Designing a minibinder against an inhibitor I9 domain

The target is an inhibitor I9 domain-containing protein from the fungal family Psathyrellaceae, and the sequence shown may be just one domain of it. The site combines the target's C-terminal strand with a neighbouring hydrophobic patch and several acidic side chains.

Target sequence: MSETGKFIVVFKDGVTSAQIDDYASKVNQAGGDVKNRFDQSGGILNGFSATIPTSFLGNLQGDDLISYIEPDGVVTTQAL

Starting binder, 79 residues: SRRRWRVTITFPISPEEAGLGEFARRRGFPMTVSVDGDRATAVFDFEADEDAEDEVTNRARAWQALLRKAFREELRRQQ

Predicted starting complex, target first:
């Protein structure tokens, strides 16, 4: 069984959405689940949030296109 | 119809990130950030459609991540 965690993955400046799409596909193929893209239409950040298998984190952390990976925060959303 | 939405994100910080709230204010980031010990809380207010919960949540996550990236870059420049 693989262990997973929730993370935010941030890419370096200049990384394209096509490159990010490729990385998102790799996460999904490794048994993860990319939740939200931050780089698409109206996006402000080259990155995404995802559930990522621990066995795959090393591959991502070693990649030269990735700026950093951080655990996801606790989020509450309310309609006022 | 359009509604007001509030998104709150609480996340752990390191001691070197204690200035995150002042940085967010100084640089005009679109949220209020408070620091309490080893945690920060970012609060976002949005106007969006009544069915936009996922949209506003994702926008807030993106802004929080961008804030931390910008602050870390600023800390590196100061060294």

The binder pairs its first strand with the target's C-terminal strand and lays its second helix across the patch. All structures and changes in binding described here are computed, and none has been checked by experiment. Each mutant carries edits to the binder and is compared with the parent, the best design so far.

What does Trp5Arg/Arg61Ile do to the starting design?

Result: The pair is predicted to be deleterious. Binder Trp5 lies against target Thr77, Gln78 and Ala79, whereas arginine reaches only Ala79. In the helix, Ile61 adds hydrophobic contacts but gives up a salt bridge to target Asp72. Either loss could be responsible.

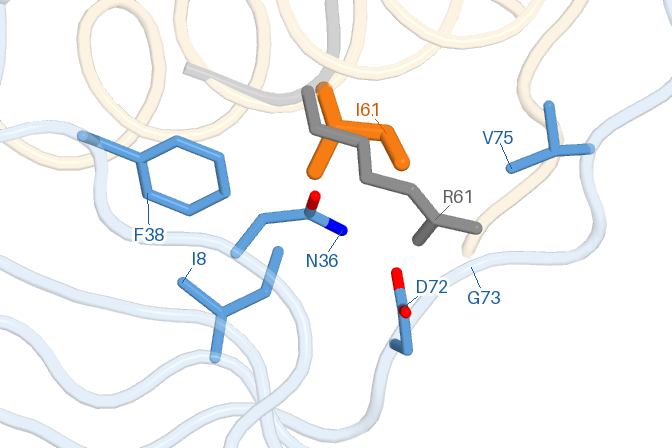
Arg61Ile near target Ile8, Phe38, Asp72 and Val75, with the old side chain gray, the new one orange and target residues blue. The close-ups each come from a single predicted structure, whose polar contacts are dashed; only those that persist from model to model count as bonds in the text.

How does Val7Ile/Asn58Tyr/Ala65Leu compare with the parent?

Result: It is predicted to be neutral, so the parent stays. Binder position 7 still touches target Thr77, and position 58 moves its hydrogen bond from target Asn36 to the Arg37 backbone. Leu65 meets target Ile8, Phe38 and Leu45, but the backbone hydrogen bond to Tyr68 and some neighbouring contacts disappear. Gains and losses may cancel.

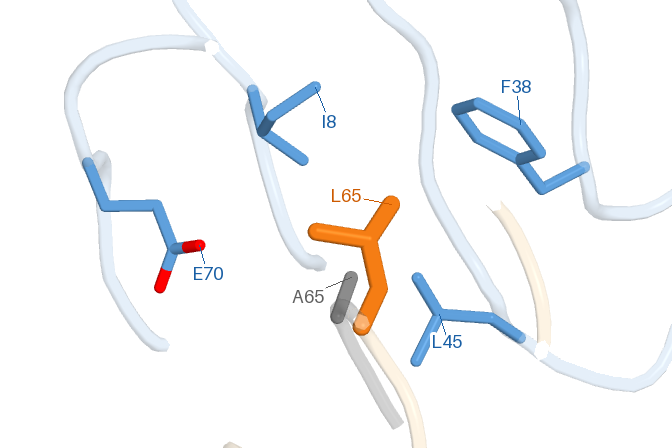
Ala65Leu with target Ile8, Phe38, Leu45 and Glu70.

What is the effect of Ser34Thr/Asp49Glu/Thr57Val?

Result: A deleterious effect is predicted. Binder positions 34 and 49 have no lasting contact with the target before or after. Position 57 trades a hydrogen bond to target Thr77 for contact with Val75, making it the likeliest cause.

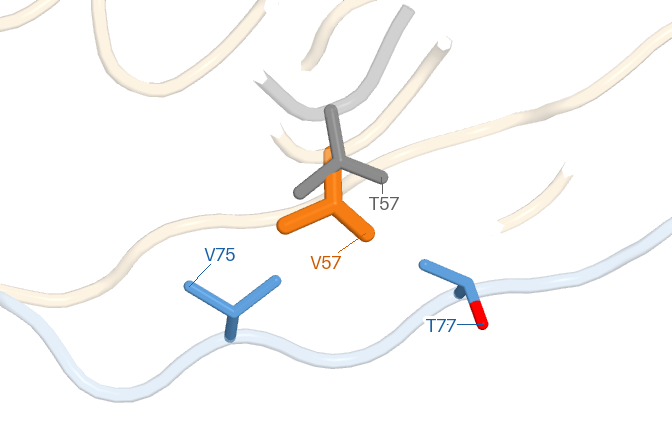
Thr57Val with target Val75 and Thr77.

What about Thr57Val alone?

Result: This too is predicted to be deleterious, so the valine is sufficient. It again rests against target Val75, and a new hydrogen bond from binder Glu53 to target Thr77 does not compensate. The lost hydroxyl or a poor fit could explain it.

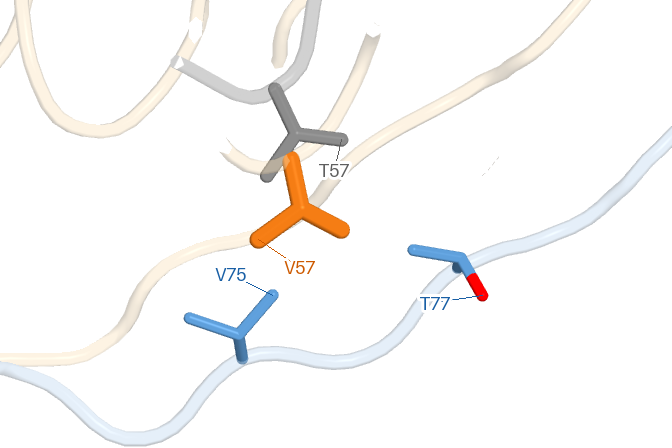
The single edit Thr57Val beside target Val75 and Thr77.

How does Thr10Ile, in the first strand, fare?

Result: The prediction is neutral. Both residues hydrogen-bond to target Val74 backbone to backbone, which probably makes the side chain unimportant in this exchange.

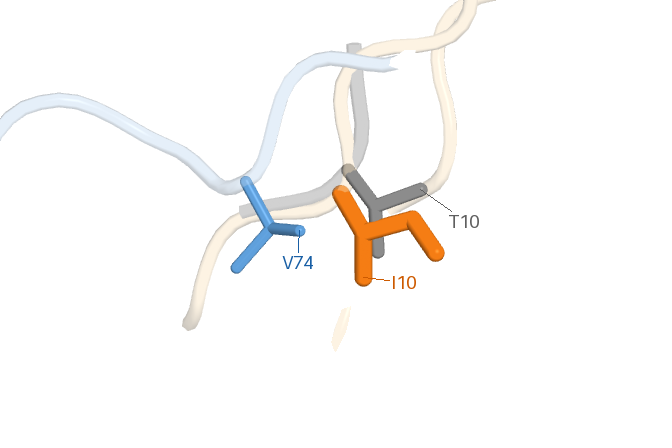
Thr10Ile beside target Val74.

What happens with Thr57Tyr/Leu66Tyr?

Result: This mutant is predicted to be strongly deleterious. Binder Tyr57 contacts target Val75 and loses the hydrogen bond to Thr77, while binder Tyr66 meets target Ile44 and Leu45 as leucine does. The rings may be too bulky, though their effects cannot be separated.

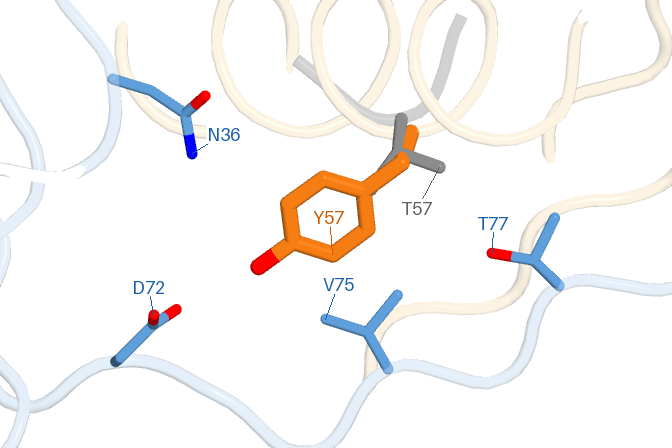
Thr57Tyr with target Asn36, Asp72, Val75 and Thr77.

What follows from Arg3Tyr/Arg6Leu/Lys69Ile?

Result: The combination is predicted to be deleterious. In the binder's strand, Tyr3 settles against target Ala79 and Leu6 preserves the existing contacts. Ile69 still touches target Val10 and Tyr68 but loses the salt bridge to Asp13 and the hydrogen bond to Tyr68, a plausible source of the cost.

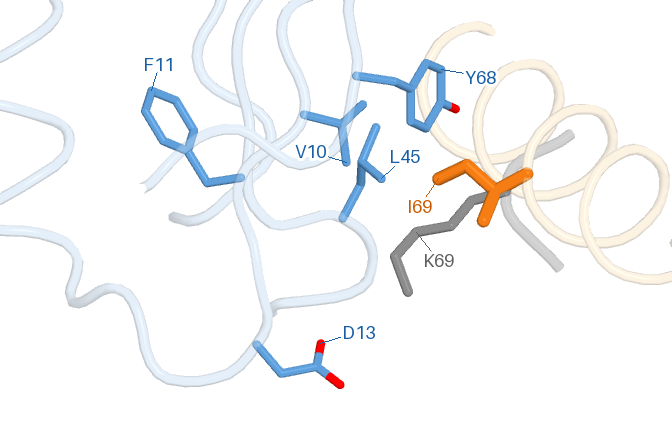
Lys69Ile with target Val10, Asp13 and Tyr68.

How does the interface respond to Ala62Lys/Ala65Trp?

Result: The predicted effect is strongly deleterious. Binder position 62 loses target Phe38, and position 65 exchanges its hydrogen bond to target Tyr68 for packing against Val10 and Tyr68. Binder Asn58 and Trp63 lose contacts too, suggesting that the larger side chains displace the helix.

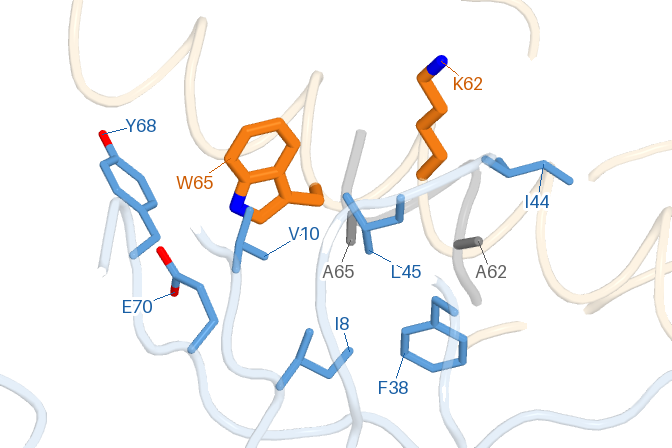
Ala62Lys/Ala65Trp with target Val10, Phe38, Ile44 and Tyr68.

What does Ala65Ile/Lys69Ile/Arg72Lys do?

Result: It is predicted to be deleterious. Binder Ile65 reaches target Ile8 and Leu45, but the edited positions give up hydrogen bonds to target Tyr68 and salt bridges to Asp13 and Glu70. The added hydrophobic contact apparently cannot replace these polar links.

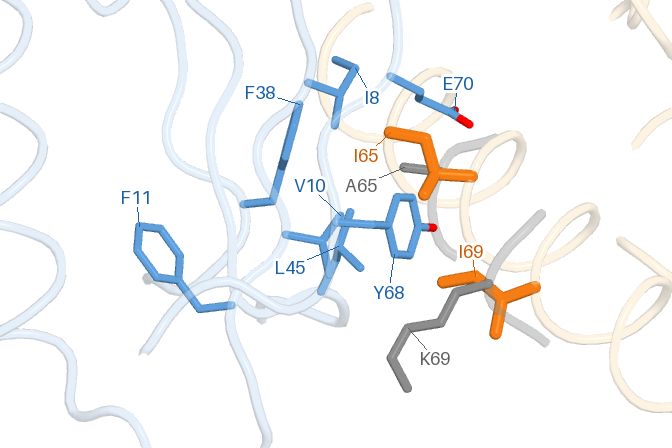
Ala65Ile/Lys69Ile with target Ile8, Val10, Leu45 and Tyr68.

How does Thr57Ala fare?

Result: This edit is predicted to be beneficial, and the mutant becomes the parent. Alanine only grazes target Val75 and Thr77 and drops the hydrogen bond, so that bond is dispensable. Binder Arg3 gains contact with target Ala79, while binder Val7 eases away from target Thr77. Relief of crowding would fit both this outcome and those with valine and tyrosine.

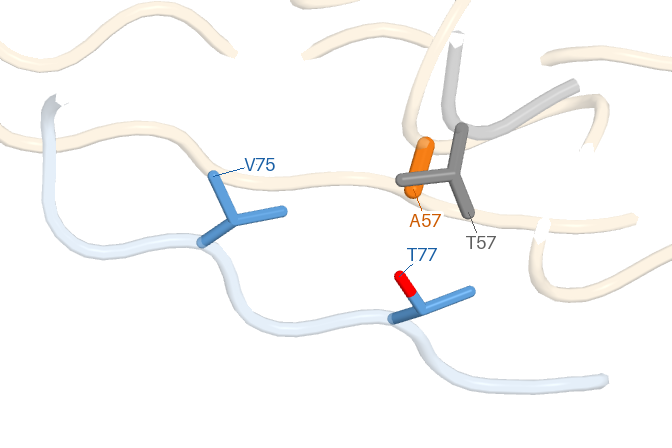
Thr57Ala with target Val75 and Thr77.

What is the effect of adding Gln64Leu/Ala70Arg?

Result: The pair is predicted to be beneficial and is carried forward. Neither new helix residue holds a steady contact with the target, and binder Leu66 loses its contact with target Leu45. The contacts do not explain the gain.

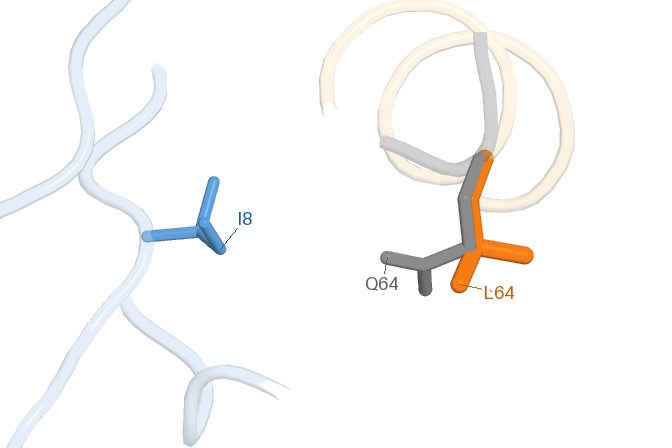
Gln64Leu beside target Ile8.

How does Thr10Pro/Leu20Ile/Leu64Arg compare?

Result: Predicted to be beneficial, this mutant becomes the parent. Binder Arg64 forms a salt bridge with target Glu70, binder Arg70 now pairs with target Asp13, and binder Leu66 regains target Leu45. Pro10, which has no amide hydrogen, loses the backbone bond to target Val74, and Ile20 in the first helix makes no lasting target contact. The charge pairs may drive the gain, but no edit is tested alone.

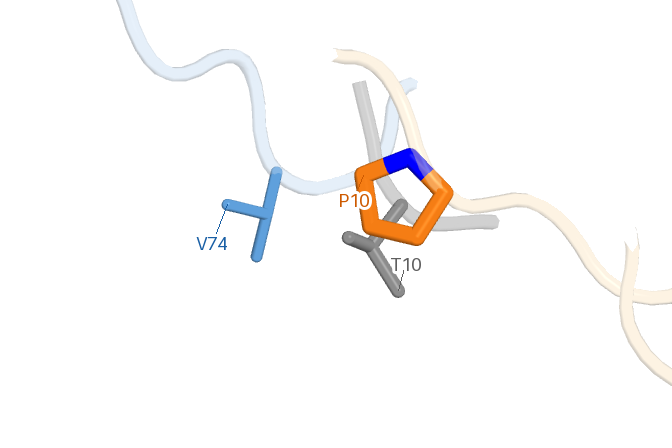
Thr10Pro beside target Val74.

What happens with Ile9Val/Asn58Tyr/Arg70Glu?

Result: A strongly deleterious effect is predicted. Binder Val9 keeps contact with target Val75, and Tyr58 again shifts its hydrogen bond to the backbone of target Arg37. Glu70 in the binder cannot pair with target Asp13. Since Asn58Tyr also appears in a neutral mutant, the charge reversal is a reasonable but unproven suspect.

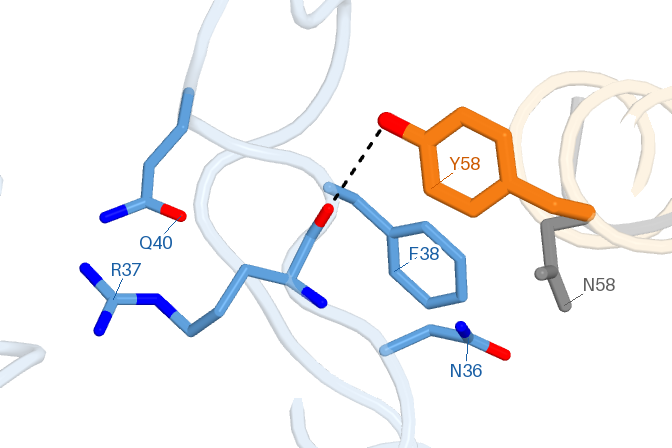
Asn58Tyr with target Asn36, Arg37, Phe38 and Gln40.

What does Val7Gln/Ala62Leu do?

Result: It is predicted to be strongly deleterious. Binder Gln7 loses even valine's light touch on the target strand. Leu62 extends to target Leu45, but binder Asn58, Arg61 and Arg70 each lose an interaction. As with lysine, bulk at position 62 may unseat the helix.

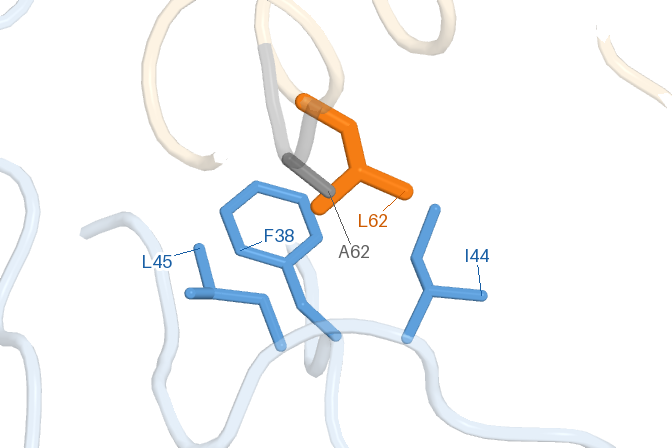
Ala62Leu with target Phe38, Ile44 and Leu45.

How does Ala57Ser compare with the parent?

Result: The edit is predicted to be neutral, and alanine stays. Serine likewise only brushes target Val75 and Thr77, supporting the inference that small size matters more here than polarity.

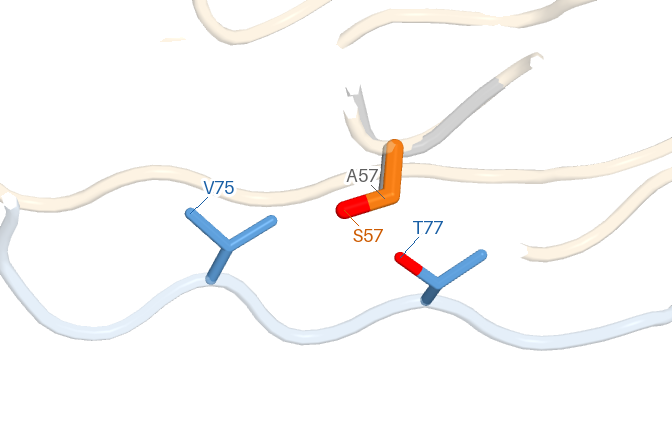
Ala57Ser with target Val75 and Thr77.

What is the effect of Trp5Phe?

Result: This single edit is predicted to be strongly deleterious. The smaller ring keeps target Thr77 and Ala79 but loses Gln78. In the helix, binder Arg61 loses target Phe38 and binder Arg70 loses target Asp13, although binder Arg64 gains a salt bridge to target Asp72. Tryptophan's broad ring may help position the whole binder.

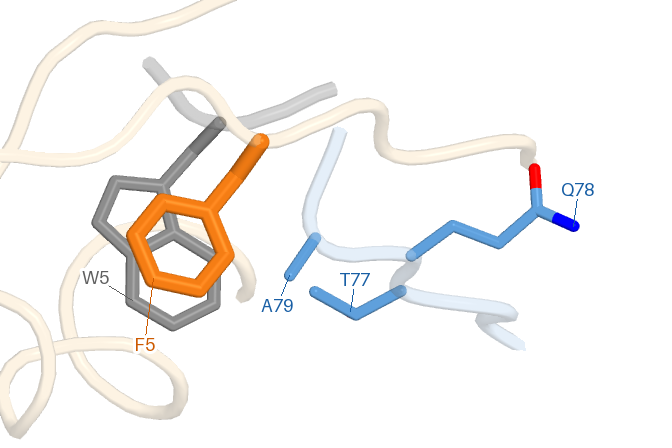
Trp5Phe with target Thr77, Gln78 and Ala79.

The best design overall carries Thr10Pro/Leu20Ile/Thr57Ala/Gln64Arg/Ala70Arg. Together these edits are predicted to be strongly beneficial relative to the start, and the interface is modelled with confidence.

Final binder: SRRRWRVTIPFPISPEEAGIGEFARRRGFPMTVSVDGDRATAVFDFEADEDAEDEVANRARAWRALLRKRFREELRRQQ

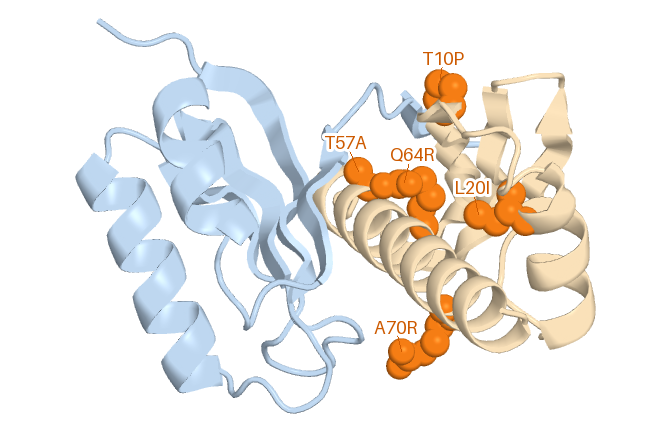
The final complex, with the target pale blue, the binder pale orange and side chains that differ from the start as orange spheres.

The predictions favor a binder strand whose positions 4, 6 and 8 pair through the backbone with target Leu80, Gln78 and Thr76, with tryptophan at binder position 5. The backbone bond at position 10 appears dispensable. In the helix, they favor alanine or serine at 57, with Ala62, Trp63 and Leu66 covering target Phe38, Ile44 and Leu45. Around that patch they favor positive side chains: binder Arg61 for target Asp72, binder Arg64 and Arg68 for target Glu70, and binder Lys69 and Arg70 for target Asp13.

The clearest things to avoid in the binder are a smaller ring at position 5 and valine at 57. Less directly, mutants with several edits argue against bulk at 57 or 62 and against removing the helix's positive charges, and none shows a predicted gain from enlarging Ala65.